User: The target is an ArsR family transcriptional regulator from an Actinomycetes bacterium.

Target sequence: MIAEQTHRIFWALGDETRQALLDWLVAEGKGTATELSGRLPISRQAVSRHLAEMEAAGLLSSEHVGRETIFRPSPDAFEVALTWLSRRARMWDSTLQRLKAHAEDRAQS

Starting minibinder sequence: SESEEFEKLFYDLVSFLAKNSKKNPEYKKIAKTALKILAKLIKENGAYSKIFKKFYKILKKALS

Modelled complex:
């Protein structure tokens, strides 16, 4: 089960700052912590921490070029998350139908 | 609640894809895949069909 990676993907997407970093990287195609800290109202250290977390989640890949680490968005992570959500929806639907029928029996008034 | 958490997770993904589908063709492709998945879930007429219709409209608008 890939629940741990999927959890990290959603954790990354659930933060306004991380979303802003991802939006910029998707628009530009790539970026460094220095470039992102110059364009966003957050410190270089905070940017580096967010980028590392998003890379660990699989949302970014990175490459060392000279002294810089270049980050790129990795679209495969979003297909992983989407697939997981669709399976969860079917499992939730089955479970919720059973719970809903039970709750409706008790709450019928 | 569990349903609110699930809805939030799905919304976060849908919102990101809607924003980025115009910026990058790989994300546009994933957004189109998301539409196909949502259409399937809506057709199954489950407990969350109203939420899936909402997300479908968001992505459809972003891709139009």
């Amino acid at each position: 089960m890939i629940a741990e990676q999927t959890h990290r993907i959603f954790w990354a997407l659930g933060d306004e700052t991380r979303q802003a970093l991802l939006d910029w990287l998707v628009a530009e195609g790539k970026g460094t912590a220095t470039e992102l800290s110059g364009r966003l109202p957050i410190s270089r250290q905070a940017v580096s921490r967010h980028l590392a977390e998003m890379e660990a989640a699989g949302l970014l890949s990175s490459e060392h070029v000279g002294r810089e680490t270049i980050f790129r968005p990795s679209p495969d992570a979003f297909e992983v998350a989407l697939t997981w959500l669709s399976r969860r929806a079917r499992m939730w639907d089955s479970t919720l139908q059973r719970l809903k029928a039970h709750a409706e029996d008790r709450a019928q008034s | 609640s569990e349903s609110e958490e699930f809805e939030k997770l799905f919304y976060d993904l849908v919102s990101f894809l809607a924003k980025n589908s115009k910026k990058n063709p790989e994300y546009k492709k994933i957004a189109k895949t998301a539409l196909k998945i949502l259409a399937k879930l809506i057709k199954e007429n489950g407990a969350y069909s109203k939420i899936f219709k909402k997300f479908y409209k968001i992505l459809k608008k972003a891709l139009s």

Every structure and binding outcome here is predicted, and none comes from a measurement.

For the first round, say what the binder mutation Ile30Leu does to the interaction with the target.

Expert: It is predicted to tighten the interaction. On the binder's second helix, Ile30 lies against target Pro75, Phe78 and Glu79, and leucine keeps the same neighbors. Elsewhere, binder Glu2 gains a salt bridge to target Arg88. Leucine generally suits a helix better than isoleucine does, which may help, but the local contacts don't explain the gain. This design becomes the parent.

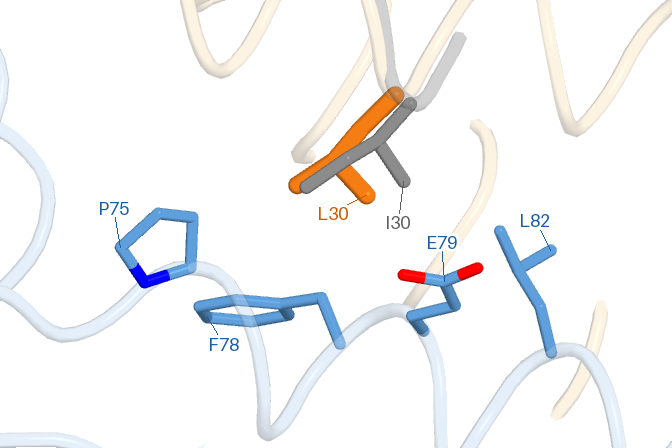
Ile30Leu beside target Pro75, Phe78, Glu79 and Leu82, with the old side chain gray, the new one orange and target residues blue. The close-ups each come from a single predicted structure, whose polar contacts are dashed; some don't hold up in repeat predictions, and the text doesn't count them.

User: Does Leu9Asn/Lys19Arg give better affinity than the parent has?

Expert: Yes, better predicted affinity. On the first helix, Leu9 touches target Phe10 and Trp84, while asparagine keeps only Phe10. Arg19 retains lysine's salt bridge to target Asp23, but here lacks its packing against that residue and its hydrogen bond to target Gln19. Binder Leu13 also loses target Leu85, and binder Asn24 loses target Val26. These losses leave the improvement unexplained, and neither mutation can be credited alone. Both carry forward.

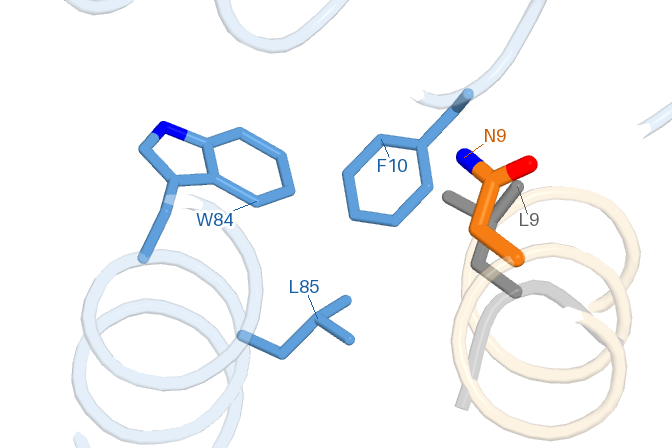
Leu9Asn with target Phe10, Trp84 and Leu85.

User: Is binding preserved, improved or reduced following Ser3Lys?

Expert: Preserved, by prediction. Ser3, near the start of the first helix, has no steady partner in this parent, and lysine only grazes target Trp92. Binder Ile37 and Ala47 pick up target Ser86 and Leu96 respectively, while binder Leu41 loses target Arg90. The parent keeps serine.

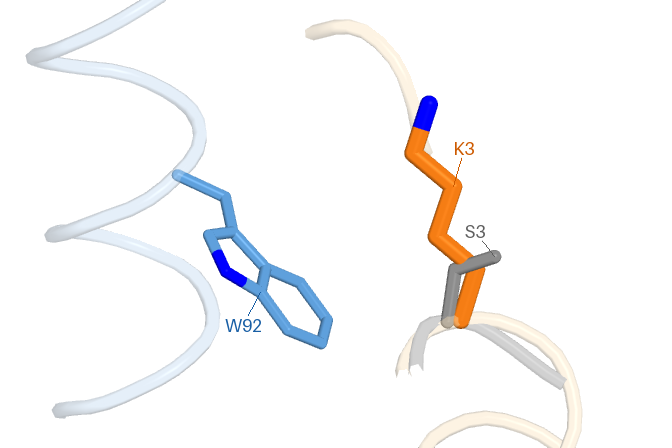
Ser3Lys with target Trp92.

User: What's the binding outcome of Glu26Tyr/Tyr27Trp?

Expert: No meaningful shift is predicted. On the second helix, Tyr26 rests against target Pro75 as the glutamate does, and Trp27 covers the same target Val26, Pro75 and Phe78 as Tyr27. Binder Leu30 loses its contact with that proline. The larger side chains reach no new partners, which may be why they add nothing. Neither is kept.

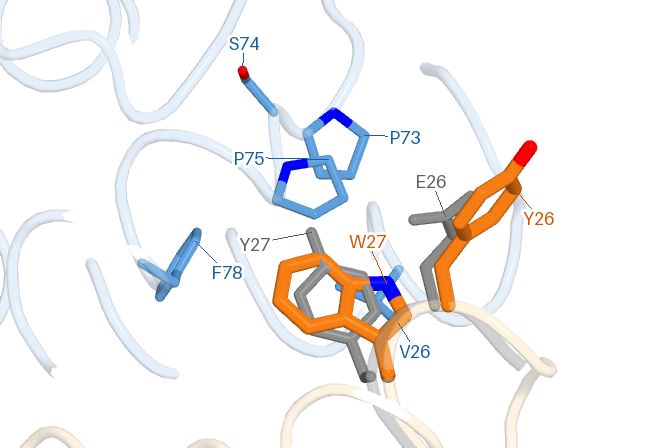
Glu26Tyr/Tyr27Trp with target Val26, Pro73, Pro75 and Phe78.

User: Say what Tyr27Phe/Thr33Lys does to the interaction.

Expert: It tightens the modelled interaction. Phe27 keeps target Val26, Pro75 and Phe78 and adds Pro73, a nonpolar patch that plausibly suits a ring without a hydroxyl. Farther along the second helix, Thr33 has no steady contact, whereas lysine forms a salt bridge with target Glu79 and lies against target Leu82. Its long hydrocarbon stem and charged tip can serve both roles. Binder Leu13 also regains target Leu85. Either mutation could account for the gain, and both enter the parent.

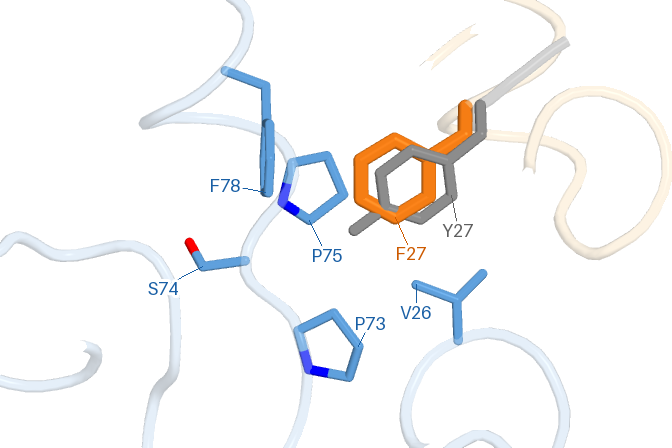
Tyr27Phe with target Val26, Pro73, Pro75 and Phe78.

User: Does Asp12Leu/Tyr48Lys give better affinity than this parent has?

Expert: No, computed affinity is about equal. Asp12 on the first helix only brushes target Leu13, Gly14 and Gln19, while leucine settles against Gly14. On the third helix, Tyr48 lies against target Trp92 and Leu96, but lysine manages only a light touch on Leu96. Binder Arg19 loses the hydrogen bond it makes to target Gln19 in this parent. Gains and losses may cancel, or all may be minor. The parent stays.

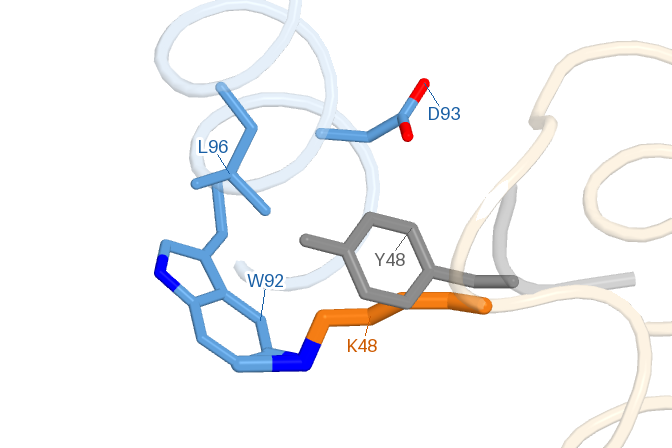
Tyr48Lys with target Trp92, Asp93 and Leu96.

User: Is binding preserved, improved or reduced with Asp12Leu/Tyr48Met?

Expert: It is expected to be preserved. Leu12 now makes fuller contact with both target Leu13 and Gly14 than aspartate does. Met48 keeps tyrosine's contact with target Trp92 but gives up Leu96, and the hydrogen bond from binder Arg19 to target Gln19 disappears again. Even with a nonpolar residue at binder position 48, the added packing at 12 brings no net benefit, so neither mutation is adopted.

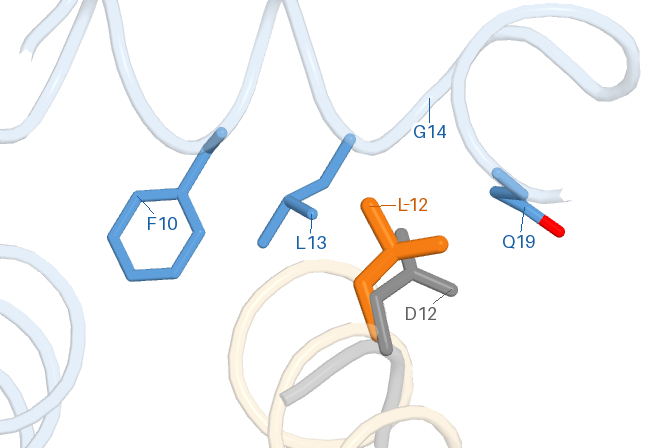
Asp12Leu with target Phe10, Leu13, Gly14 and Gln19.

User: What's the binding outcome of Phe6Trp/Ile37Tyr?

Expert: A predicted reduction. Phe6 on the first helix nestles among target Leu85, Arg88 and Ala89. Tryptophan keeps Ala89 and forms a hydrogen bond to the Leu85 backbone, but loses the packing against Leu85 and Arg88. On the second helix, Tyr37 meets target Leu82 and Ser86 just as isoleucine does. A poorer fit of the bigger ring at position 6 is a reasonable inference, though tyrosine may contribute. The parent is unchanged.

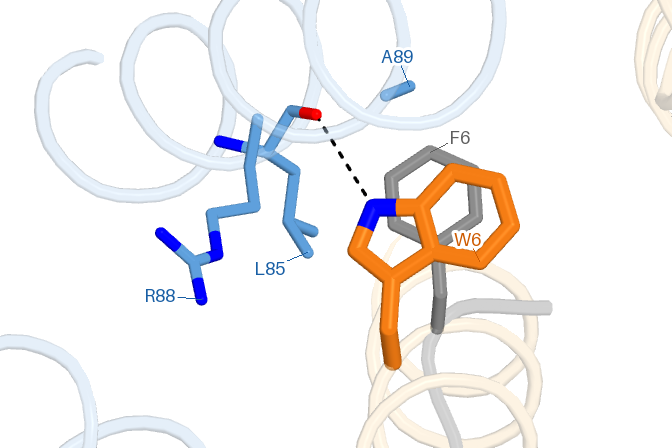
Phe6Trp with target Leu85, Arg88 and Ala89.

User: Say what Asn45His/Tyr48Leu does to the interaction.

Expert: Nothing notable; the predicted interaction holds. Asn45, in the loop before the third helix, touches target Asp93, while histidine finds no steady partner. Leu48 keeps target Trp92 but lacks tyrosine's contact with Leu96. The lost contacts therefore seem to contribute little. Neither mutation carries forward.

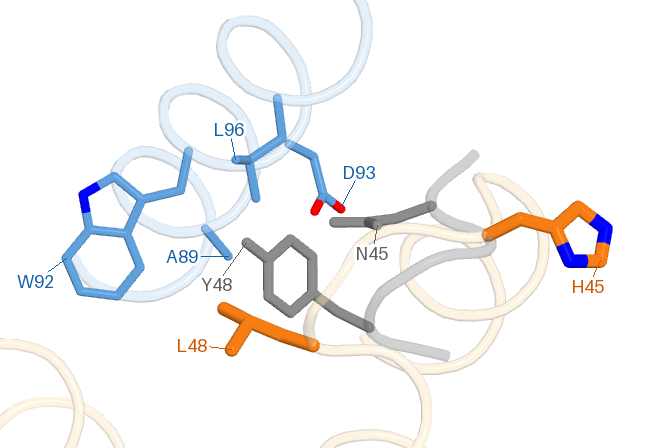
Asn45His/Tyr48Leu with target Ala89, Trp92, Asp93 and Leu96.

User: Does Ser3Asp/Asn45Gln improve on the parent's affinity?

Expert: No, predicted affinity is about the same. In the current parent, Ser3 sits against target Trp92, which aspartate only skims. Gln45 loses asparagine's contact with target Asp93, and binder Glu44 ends up near that same negative side chain. Like charges tend to repel, but no clear net cost appears here. The parent stands.

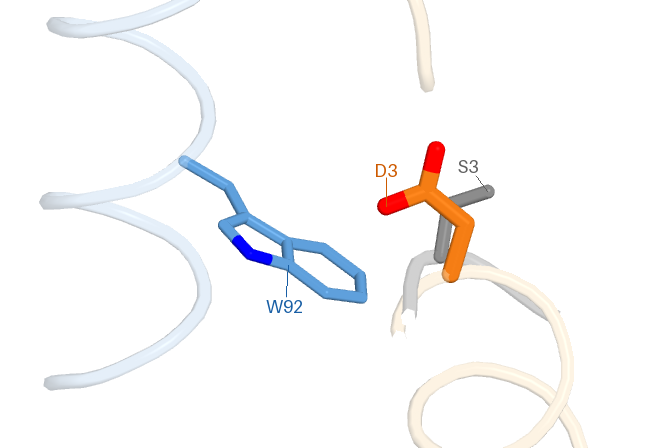
Ser3Asp with target Trp92.

User: Is binding preserved, improved or reduced following Phe10Trp/Asn20Gln?

Expert: Reduced, according to the prediction. Both sites are on the first helix. Binder Phe10 contacts target Leu85, and tryptophan adds Leu82. Gln20 retains asparagine's hydrogen bond to target Asp23 and its contact with Val26. However, binder Leu13 loses target Leu85, and binder Phe16 and Lys23 both lose target Val26. The extra bulk may displace well-seated neighbors, though this round cannot show which mutation is responsible. Both are dropped.

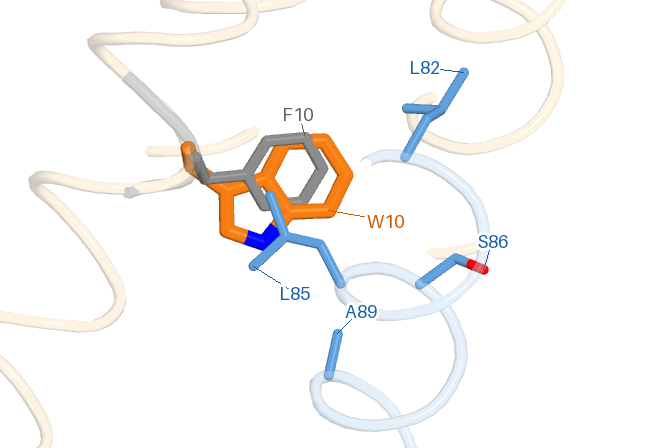
Phe10Trp with target Leu82, Leu85, Ser86 and Ala89.

User: What's the binding outcome of Phe6Gln/Phe16Tyr?

Expert: A large reduction in predicted binding. Gln6 keeps target Leu85 but trades Arg88 and Ala89 for Trp84 and Trp92. Phe16, also on the first helix, sits against target Leu22, Val26 and Phe78. Tyrosine adds a hydrogen bond to the Leu22 backbone but loses Val26. Binder Lys23 also loses target Val26, and binder Phe27 loses target Pro73. New contacts from binder Asn24 to target Val26 and binder Phe52 to target Trp92 apparently don't compensate. Added polarity in these hydrophobic sites is a plausible cause, with each mutation's share unknown. Neither is kept.

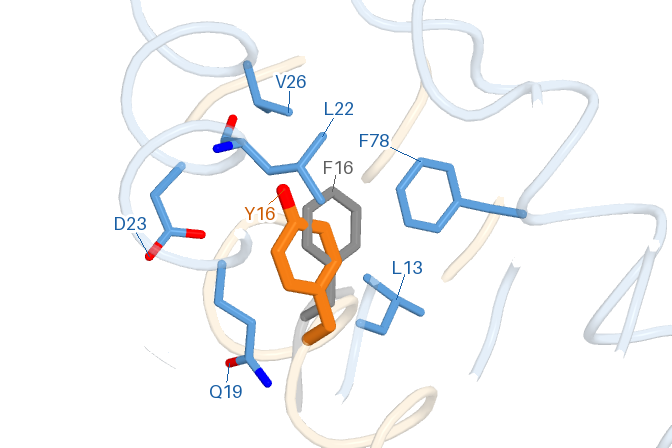
Phe16Tyr with target Leu22, Asp23, Val26 and Phe78.

User: Say what Phe10Ile does to the interaction.

Expert: The modelled interaction holds, with no notable change. Isoleucine keeps phenylalanine's contact with target Leu85 and adds Trp84. Binder Phe6 and Asn9 also reach that tryptophan, and binder Asp12 meets target Leu13. In exchange, binder Phe6 loses target Leu85, and binder Leu13 loses target Leu82 and Leu85. The packing seems to redistribute, suggesting that position 10 can do without a ring. The parent retains phenylalanine.

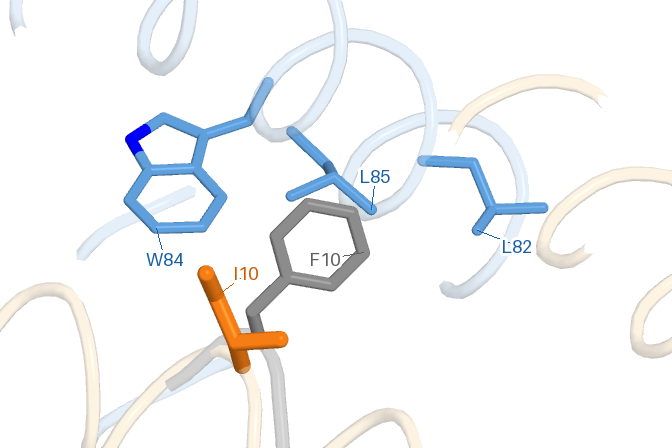
Phe10Ile with target Leu82, Trp84 and Leu85.

User: Does Phe16Tyr/Phe52Trp give better affinity than the parent has?

Expert: No, poorer predicted affinity. Tyr16 again keeps target Leu22 and Phe78, bonds to the Leu22 backbone and loses Val26. On the third helix, Trp52 keeps phenylalanine's contact with target Ala89 and adds a hydrogen bond to Asp93. Binder Asn24 gains target Val26, but binder Lys23 loses target Val26 and Ala27, and binder Phe27 loses target Pro73. The recurring losses suggest that tyrosine's hydroxyl unsettles this patch, although Phe16Tyr is not tested alone. The parent stays.

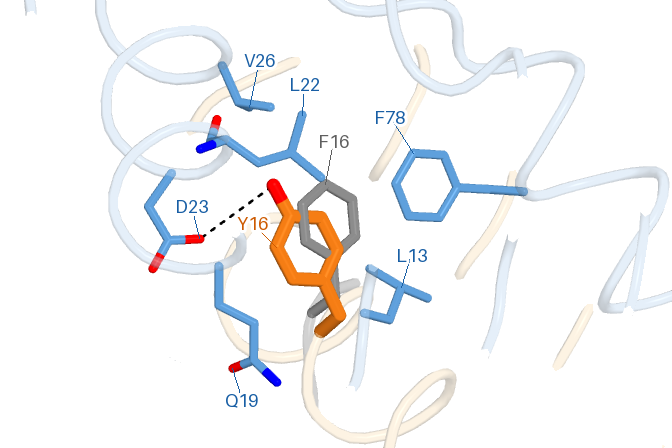
Phe16Tyr with target Leu13, Gln19, Leu22, Val26 and Phe78.

User: Is binding preserved, improved or reduced after Lys8Asn/Glu26Asp?

Expert: Predicted binding is preserved. Lys8 on the first helix scarcely reaches target Gly14, and asparagine has no steady contact, so there is probably little to lose. Asp26 is shorter than glutamate but keeps the charge and still meets target Pro75. Neither mutation is adopted.

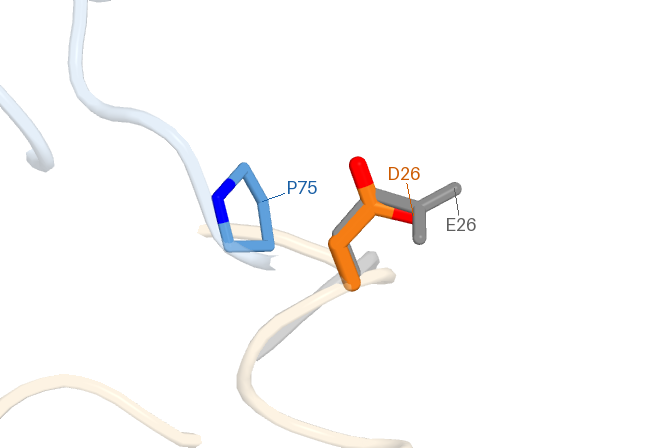
Glu26Asp with target Pro75.

User: What's the binding outcome of Phe6Lys/Ala47Glu?

Expert: A computed reduction. Lys6 gives up phenylalanine's seat among target Leu85, Arg88 and Ala89 and touches only Trp92. On the third helix, Ala47 just grazes target Asp93, while glutamate forms a salt bridge with target Lys100. The lost aromatic packing probably outweighs the new charge pair, though their effects aren't separated. Both mutations are discarded.

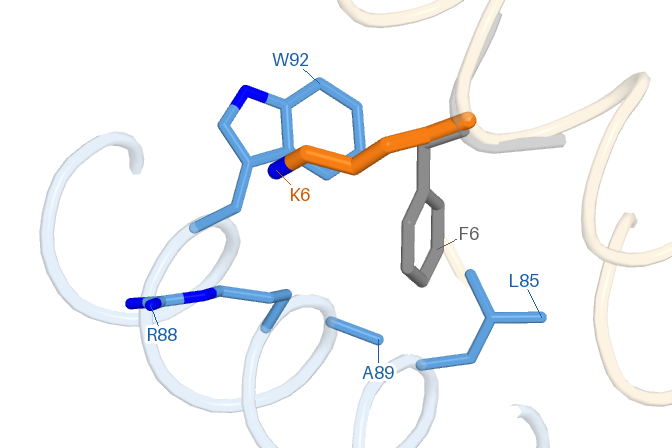
Phe6Lys with target Leu85, Arg88, Ala89 and Trp92.

User: Which design is best overall?

Expert: The parent from the fifth round, carrying Leu9Asn/Lys19Arg/Tyr27Phe/Ile30Leu/Thr33Lys. It is predicted to bind far better than the start, and its interface is modelled with confidence.

Final sequence: SESEEFEKNFYDLVSFLARNSKKNPEFKKLAKKALKILAKLIKENGAYSKIFKKFYKILKKALS

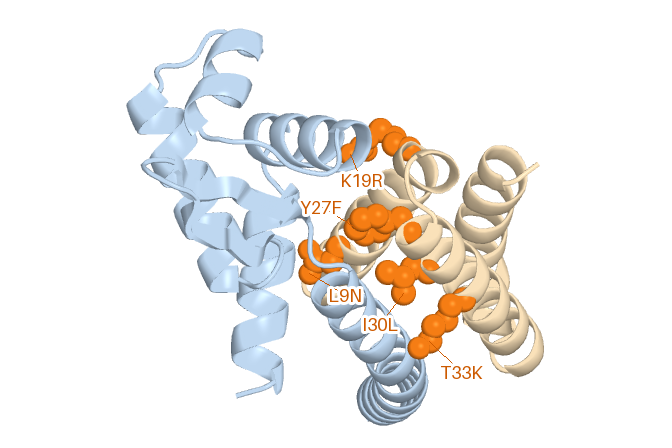
The final complex, with the target pale blue, the binder pale orange and side chains that differ from the start as orange spheres.

User: What does this target want from a binder?

Expert: The predictions favor a closely fitted hydrophobic core. On the binder's first helix, that means Phe6 against target Leu85, Arg88 and Ala89, leucine at 13 against target Phe78, Ala81, Leu82 and Leu85, and Phe16 against target Leu22, Val26 and Phe78. Phenylalanine or isoleucine serves at binder position 10. On the second helix, Phe27 covers the patch around target Pro73 and Pro75, and binder Ala34 and Ile37 meet target Leu82. Leucine at binder position 30 is the only gain traced to a single mutation.

Around that core, the favored design pairs binder Arg19 and Asn20 with target Asp23, binder Lys33 with target Glu79, and binder Glu2 and Glu44 with target Arg88 and Arg90 respectively. Binder positions 3, 8, 12, 26, 45 and 48 tolerate the substitutions tried, without benefit.

The predictions argue against tryptophan, glutamine or lysine at binder position 6, tyrosine at 16, and enlarging 10 and 20 together, though all of that evidence comes from paired mutations. They favor keeping the core's packing over trading it for a new hydrogen bond or salt bridge.